# Nanobody mutations against a phage head-tail joining protein

The target is a phage head-tail joining protein from Eubacteriales.

Target sequence: MRKMNQRIIISKYIGEVQNDNGFDEPTWDDEYYSCWSAFKQVSGKEFISAKANNSENIVTFTVRYCNKTKVLLEVGETKKYKVIYKNNDYDILFCSDYNNLHQWIDIKAEVKV

Starting nanobody, numbered sequentially along the chain: QVQLVESGGGLVQPGGSLRLSCAASGFTFSLWEMSWVRQAPGKGPEWIAYIVDDDPEVRDDSTKGRFTISRDNAKNTLYLQMTSLKPEDTALYYCARSARTIEDSPYRGPGTQVTVSS

The predicted pose of the binder on its target:
Amino acid sequence: MRKMNQRIIISKYIGEVQNDNGFDEPTWDDEYYSCWSAFKQVSGKEFISAKANNSENIVTFTVRYCNKTKVLLEVGETKKYKVIYKNNDYDILFCSDYNNLHQWIDIKAEVKV
Amino acid sequence: QVQLVESGGGLVQPGGSLRLSCAASGFTFSLWEMSWVRQAPGKGPEWIAYIVDDDPEVRDDSTKGRFTISRDNAKNTLYLQMTSLKPEDTALYYCARSARTIEDSPYRGPGTQVTVSS
Repeated sequence: MRKMNQRIIISKYIGEVQNDNGFDEPTWDDEYYSCWSAFKQVSGKEFISAKANNSENIVTFTVRYCNKTKVLLEVGETKKYKVIYKNNDYDILFCSDYNNLHQWIDIKAEVKV
Repeated sequence: QVQLVESGGGLVQPGGSLRLSCAASGFTFSLWEMSWVRQAPGKGPEWIAYIVDDDPEVRDDSTKGRFTISRDNAKNTLYLQMTSLKPEDTALYYCARSARTIEDSPYRGPGTQVTVSS
């Protein structure tokens, strides 16, 4: 397993508020959970063939499986969360329970530009 | 209101042992990653160890094998067992809940002083 040496924020969607231009914008709870993670940029070949739009900004955050993170594995709940890492927002593409062992969760994410 | 209060620090001779405690209240203790951080004079803060559920990890290489983090969720208490203490372990030790960064830790206690000296 890669070293768990990167701090991330898992932020939870709260709802929407209207901006100065009259459009609804999402609001986020950045205090939902912060934790240690392992960071890896997913290879371009792997993502071109499987799950991504040829973006070199696709990464994997690996975190401990726990009560705060296991919600990311639930259908319909994953889209209610995002990752903040080094002051960049990452949209979560999908999450998986590594080897179904309830030890590690792999979060596949893409930086939002 | 989240409250964390450390205890168990003091003066100890080199080679000695000490157990620090962190009493938690105002939140559901068992849900959160908990950490021990120390601040020595003239040094930046150091992340010693963290624990998720009952799975500990020691972050600081100089304390591996000597320091053990643990928790008792029934007592809402986090522990740091320290052995083979050295003068360089002299620092203010504090616990933190799910800190965003080592410097940005809004949920931490005031700390307990550990002094290792003859």

Every structure and binding effect described here is a computational prediction, not a measurement.

## Mutant 1: W32D

W32D, in the binder's CDR1, scores far below the starting design, our first baseline. Trp32 rests against the target's Tyr32, Tyr33 and Lys68, and with aspartate there the binder cannot be placed reliably. A small carboxylate is probably a poor substitute for a broad ring that can cover aromatic neighbours and the hydrocarbon stem of a lysine.

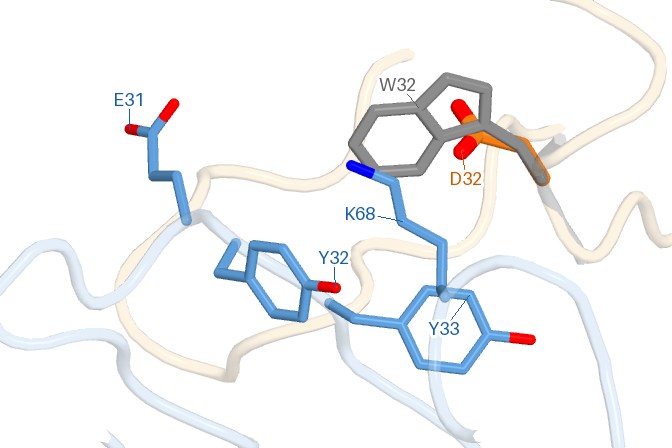
W32D is overlaid on the baseline pose, with the old side chain gray, the new one orange, and target Glu31, Tyr32, Tyr33 and Lys68 blue. Throughout, dashed lines are the polar contacts of just the one model drawn; the text follows the consensus of the predictions, so the two can differ.

## Mutant 2: W32R

Arginine at the same position is also expected to hurt badly. No dependable pose emerges. Arginine is large, but it lacks an aromatic ring and would bring positive charge near target Lys68. Since both charges fare poorly, this patch seems to prefer an uncharged aromatic surface.

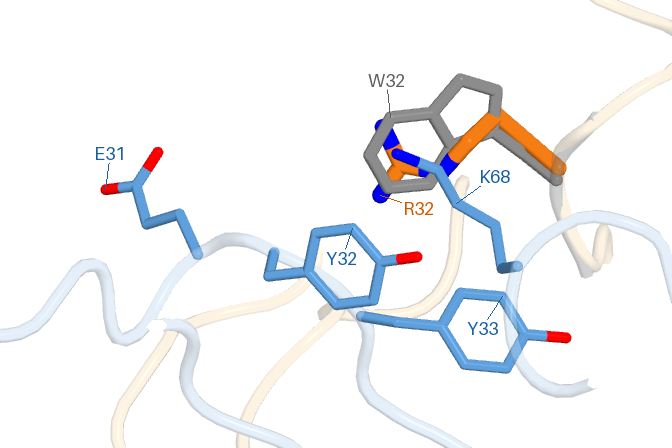
W32R is superimposed on the baseline pose beside target Glu31, Tyr32, Tyr33 and Lys68.

## Mutant 3: R59N

In CDR2, R59N scores far below the baseline. The binder's Arg59 hydrogen-bonds to the backbone of target Met4 and lies against target Trp36, whereas the mutant's placement is uncertain. Asparagine can donate hydrogen bonds too, but it is probably too short to reach that backbone while covering the ring.

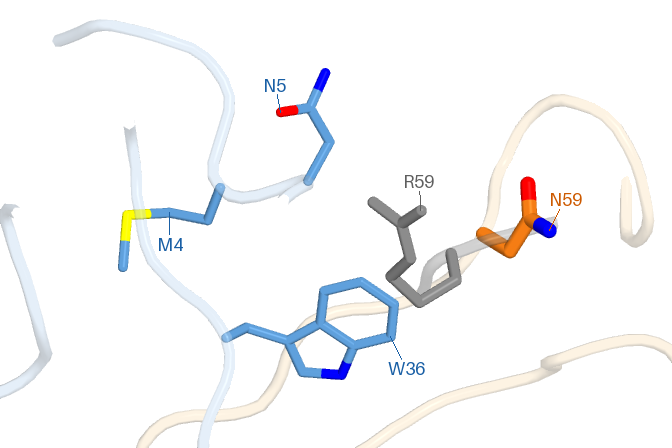
R59N is laid onto the baseline pose with target Met4, Asn5 and Trp36.

## Mutant 4: Y107H

Y107H, in CDR3, is expected to help. Tyr107 both packs against target Glu31 and hydrogen-bonds to it, while histidine retains just the hydrogen bond in this model. A smaller, more polar ring may suit the acidic neighbour, though the contacts alone do not explain the gain. Y107H joins the baseline.

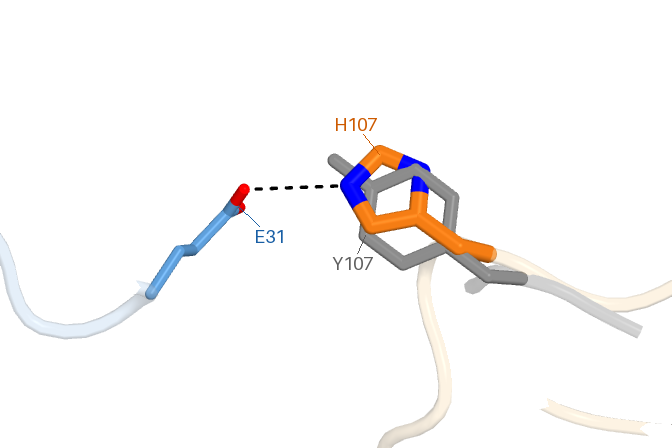
Y107H is shown beside target Glu31.

## Mutant 5: R100A

Trimming CDR3 with R100A gives a mutant that scores below the new baseline. Alanine still touches target Ile9, as arginine does, but the hydrogen bond from binder Ser98 to the backbone of target Ser34 disappears. The long, positive side chain may help position the loop or complement the nearby target residues Asp30 and Glu31.

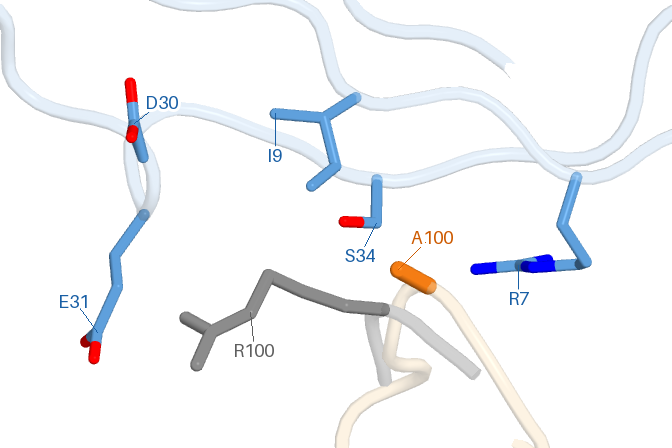
R100A appears among target Arg7, Ile9, Asp30, Glu31 and Ser34.

## Mutant 6: R59S

R59S is expected to hurt severely. In the current baseline, Arg59 lies against target Asn5 and Trp36 and bonds to the Met4 backbone. Serine, like asparagine, leaves the complex poorly defined, which suggests that a short polar group cannot replace arginine's reach and flat, charged tip.

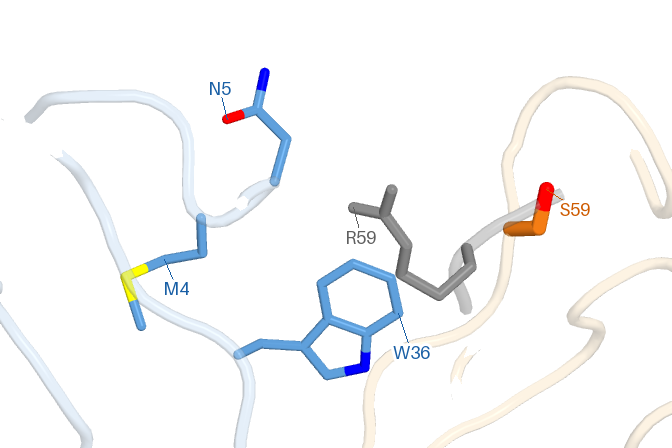
R59S is overlaid on the baseline pose near target Met4, Asn5 and Trp36.

## Mutant 7: R100Y

With R100Y, the design scores below the baseline. Where arginine touches target Ile9, tyrosine spreads across Arg7, Ile8 and Ile9, bonds to the Lys86 backbone, and uses its own backbone to bond to Arg7. Elsewhere, binder Glu57 gains a salt bridge to target Arg64, but binder Ser98 loses its bond to target Ser34.

Added contacts need not improve a design. As with alanine, the missing positive charge or a shifted loop may matter more.

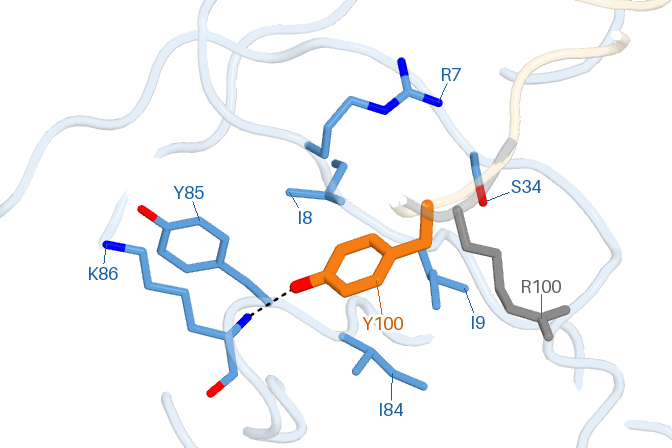
R100Y is drawn with target Arg7, Ile8, Ile9, Ser34, Ile84, Tyr85 and Lys86.

## Mutant 8: L31D

The CDR1 mutation L31D scores far above the baseline. Leucine simply rests against target Asn67, whereas aspartate hydrogen-bonds to it and also packs against target Lys68. An amide and a lysine make a polar, positive surface, which probably suits a carboxylate better than a hydrocarbon. Notice that aspartate has the opposite effect one binder residue along, at position 32. L31D is carried forward with Y107H.

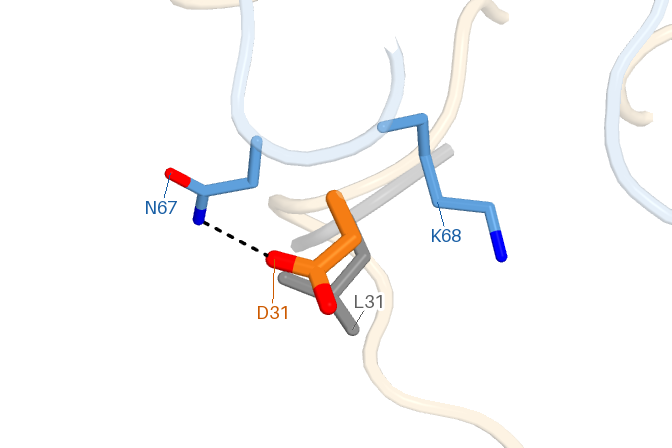
L31D is shown next to target Asn67 and Lys68.

## Mutant 9: S98D

S98D, in CDR3, is expected to hurt a great deal. The baseline's Ser98 hydrogen-bonds to the backbone of target Ser34, and the mutant yields no trustworthy pose. Aspartate is larger, is charged and cannot donate a hydrogen bond as a hydroxyl does, so it may fit poorly this close to the target strand.

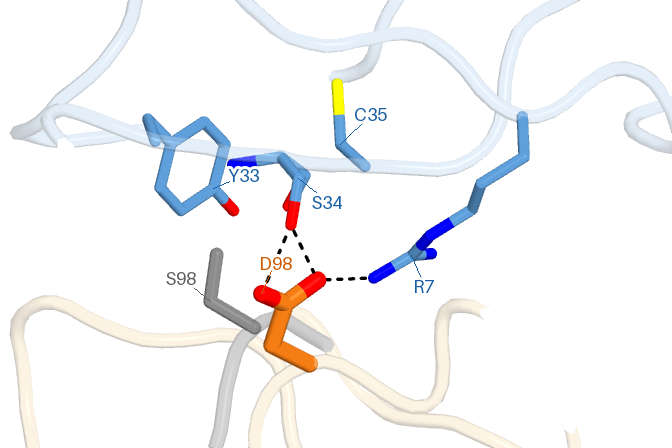
S98D appears with target Arg7, Tyr33, Ser34 and Cys35.

## Mutant 10: R100Q

R100Q scores below the baseline. Glutamine keeps the contact with target Ile9, and the binder's backbone at positions 99 and 100 gains hydrogen bonds to target Ser34. That a long, polar but neutral residue still falls short points toward arginine's charge as the useful feature.

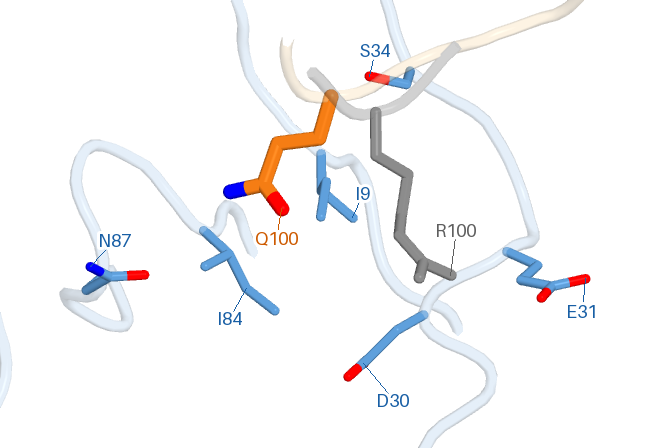
R100Q is drawn among target Ile9, Asp30, Glu31, Ser34, Ile84 and Asn87.

## Mutant 11: Y50L

In CDR2, Y50L scores about level with the baseline. Leucine takes over tyrosine's packing against target Trp36. Binder Glu33 loses its contact with target Cys35 and its bond to the Trp36 backbone, and binder Asp55 no longer packs against target Arg64, all without evident cost. Hydrophobic cover for Trp36 may be enough at position 50. The baseline keeps tyrosine.

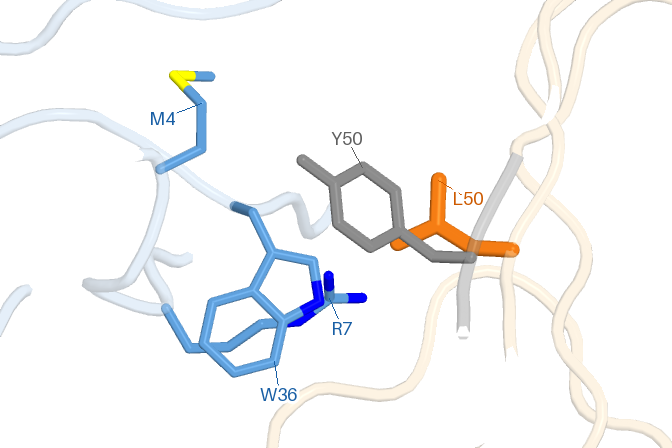
Y50L is shown with target Met4, Arg7 and Trp36.

## Mutant 12: E33D

Shortening a CDR1 side chain with E33D is expected to hurt greatly. Binder Glu33 forms a salt bridge with target Arg7, packs against target Tyr33 and Cys35, and bonds to the Trp36 backbone. With aspartate, no reliable arrangement is found. The charge is unchanged, so reach is the likely problem: even a conservative mutation can be costly when a carboxylate must be placed precisely.

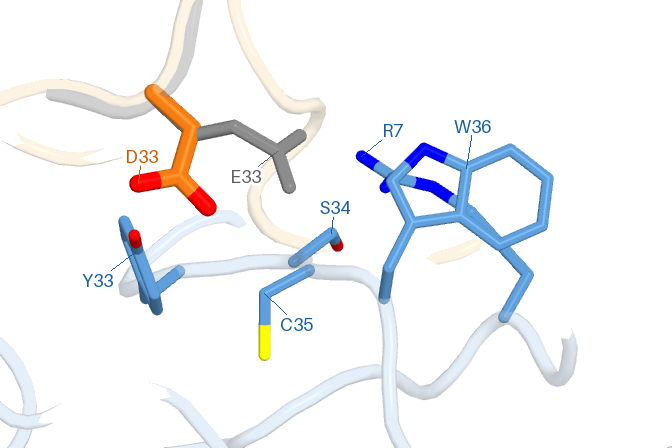
E33D is superimposed on the baseline pose with target Arg7, Tyr33, Ser34, Cys35 and Trp36.

## Mutant 13: P106K

P106K, in CDR3, scores above the baseline. Proline only grazes target Glu31, while lysine lies along it and forms a salt bridge. The gain plausibly comes from a flexible, positive side chain reaching an acid that proline cannot engage. The baseline now carries L31D/P106K/Y107H.

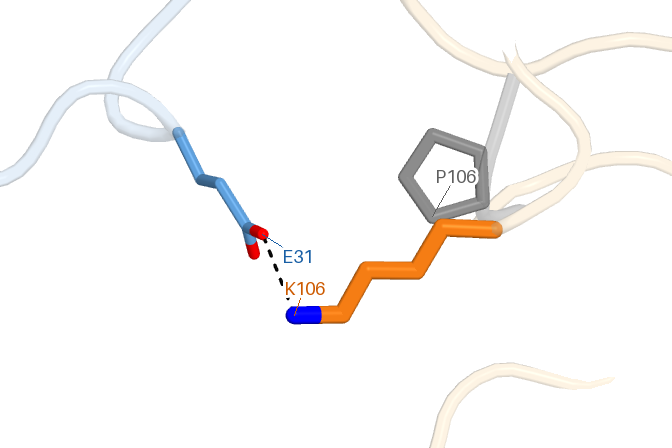
P106K appears beside target Glu31.

## Mutant 14: Y50F

Y50F is expected to make little difference. In this baseline, Tyr50 touches target Trp36 and Arg64, and phenylalanine keeps only the Trp36 contact. Together with the leucine result, this suggests that the hydroxyl is dispensable as long as nonpolar packing remains. Tyr50 stays.

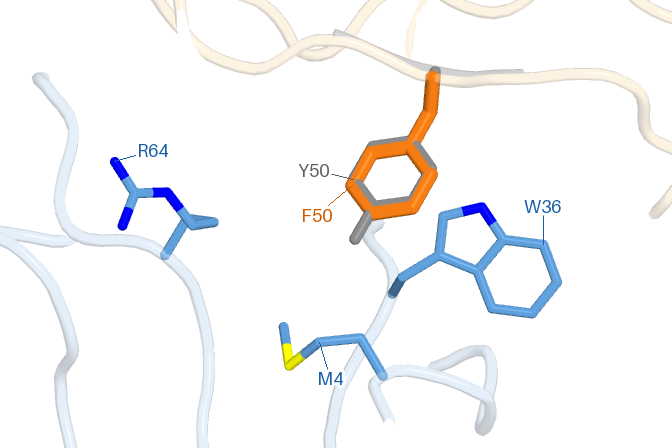
Y50F is drawn with target Met4, Trp36 and Arg64.

## Mutant 15: R100L

R100L is expected to hurt. Arg100 now contacts target Ser34 as well as Ile9, and leucine holds on to Ile9 alone. Alanine, tyrosine, glutamine and leucine all touch Ile9, all lack positive charge and all score lower. Attraction to the acidic target loop at Asp30 and Glu31 would fit this pattern, although no salt bridge from Arg100 is modelled.

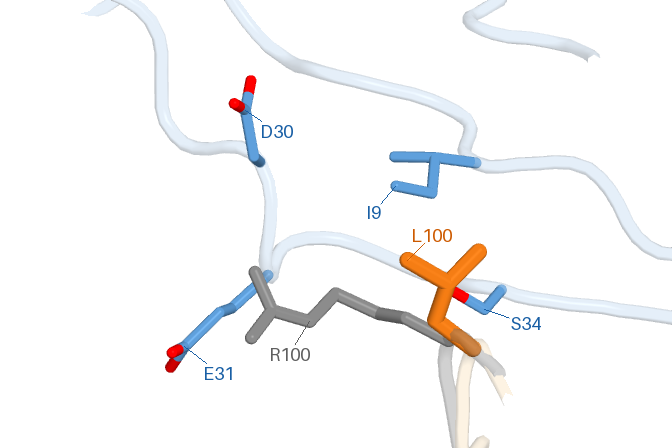
R100L is shown near target Ile9, Asp30, Glu31 and Ser34.

## Mutant 16: S98L

The S98L mutant scores far below the baseline. Serine's hydrogen bond to the target Ser34 backbone gives way to a glancing touch, and binder Glu33 loses its packing against target Tyr33. Leucine and aspartate are both bulkier than serine and lack its hydroxyl, so this site appears to need a small hydrogen-bond donor.

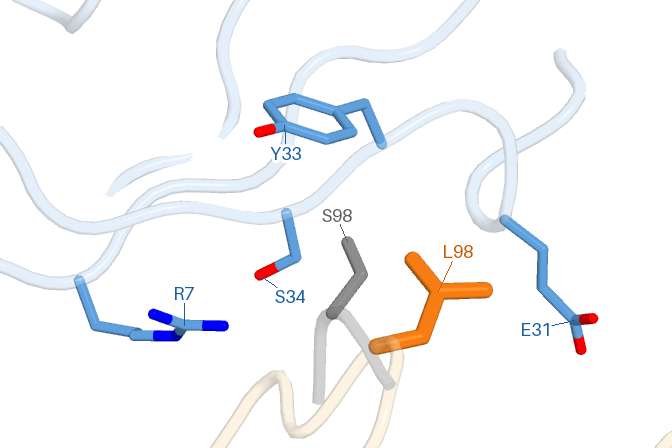
S98L appears among target Arg7, Glu31, Tyr33 and Ser34.

## Mutant 17: A99Q

A99Q, in CDR3, scores roughly the same as the baseline. Either residue hydrogen-bonds to target Arg7 through its own backbone, which probably explains why the side chain makes so little difference. Ala99 is retained.

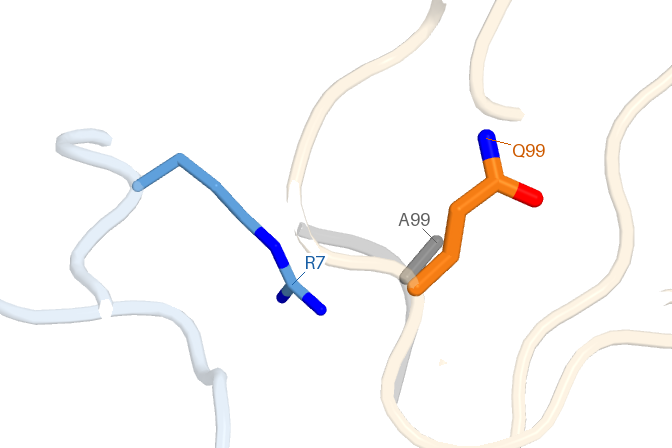
A99Q is shown beside target Arg7.

## Mutant 18: V52M

The CDR2 mutation V52M is expected to hurt. Valine fits against target Arg64 and Cys66, but methionine touches only Arg64. Binder Asp55 loses both its packing and its salt bridge with Arg64, and binder Glu33 loses contact with target Tyr33. A new bond from binder Tyr50 to the target Met4 backbone does not make up the difference. The longer side chain may displace its neighbours, and the mutation is not kept.

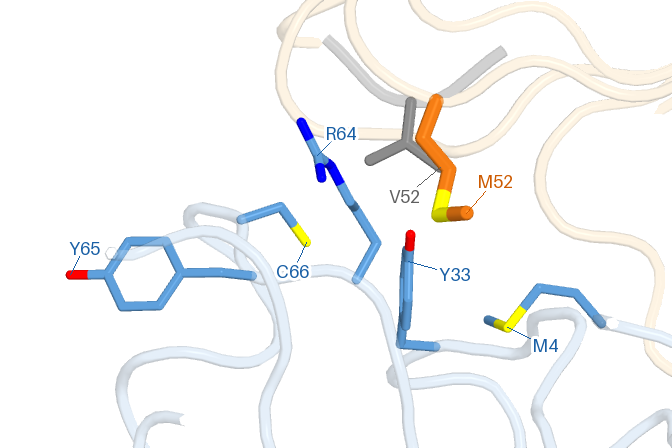
V52M is drawn with target Met4, Tyr33, Arg64, Tyr65 and Cys66.

## The resulting design

The best design is L31D/P106K/Y107H, which scores far above the start and has a confidently predicted interface.

Final sequence: QVQLVESGGGLVQPGGSLRLSCAASGFTFSDWEMSWVRQAPGKGPEWIAYIVDDDPEVRDDSTKGRFTISRDNAKNTLYLQMTSLKPEDTALYYCARSARTIEDSKHRGPGTQVTVSS

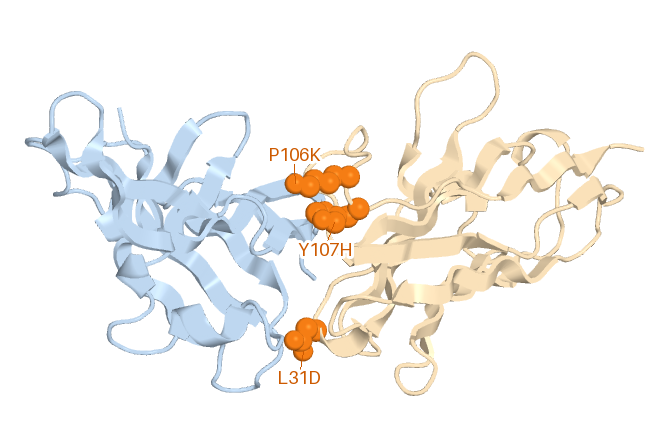
The whole final complex shows the target in pale blue, the binder in pale orange and the L31D/P106K/Y107H side chains as orange spheres.

## What this target wants from a binder

The predictions favor an interface built on binder Trp32, Glu33, Arg59 and Ser98. Position 32 calls for a broad aromatic ring against target Tyr32, Tyr33 and Lys68, and position 33 for an acid long enough to reach target Arg7. Position 59 suits an arginine spanning target Met4, Asn5 and Trp36, and position 98 a small hydroxyl beside the target Ser34 backbone.

Around this core, they favor polar partners for the target's loops: binder Asp31 against target Asn67 and Lys68, and binder Lys106 and His107 against target Glu31. They also prefer a positive arginine at binder position 100 and a compact valine at 52. Position 50 accepts tyrosine, phenylalanine or leucine against target Trp36, and position 99, which acts through its backbone, accepts alanine or glutamine.

The binder changes to avoid, on these predictions, are charge at 32, shorter side chains at 33 or 59, larger ones at 52 or 98, and neutral replacements at 100, even when they add contacts.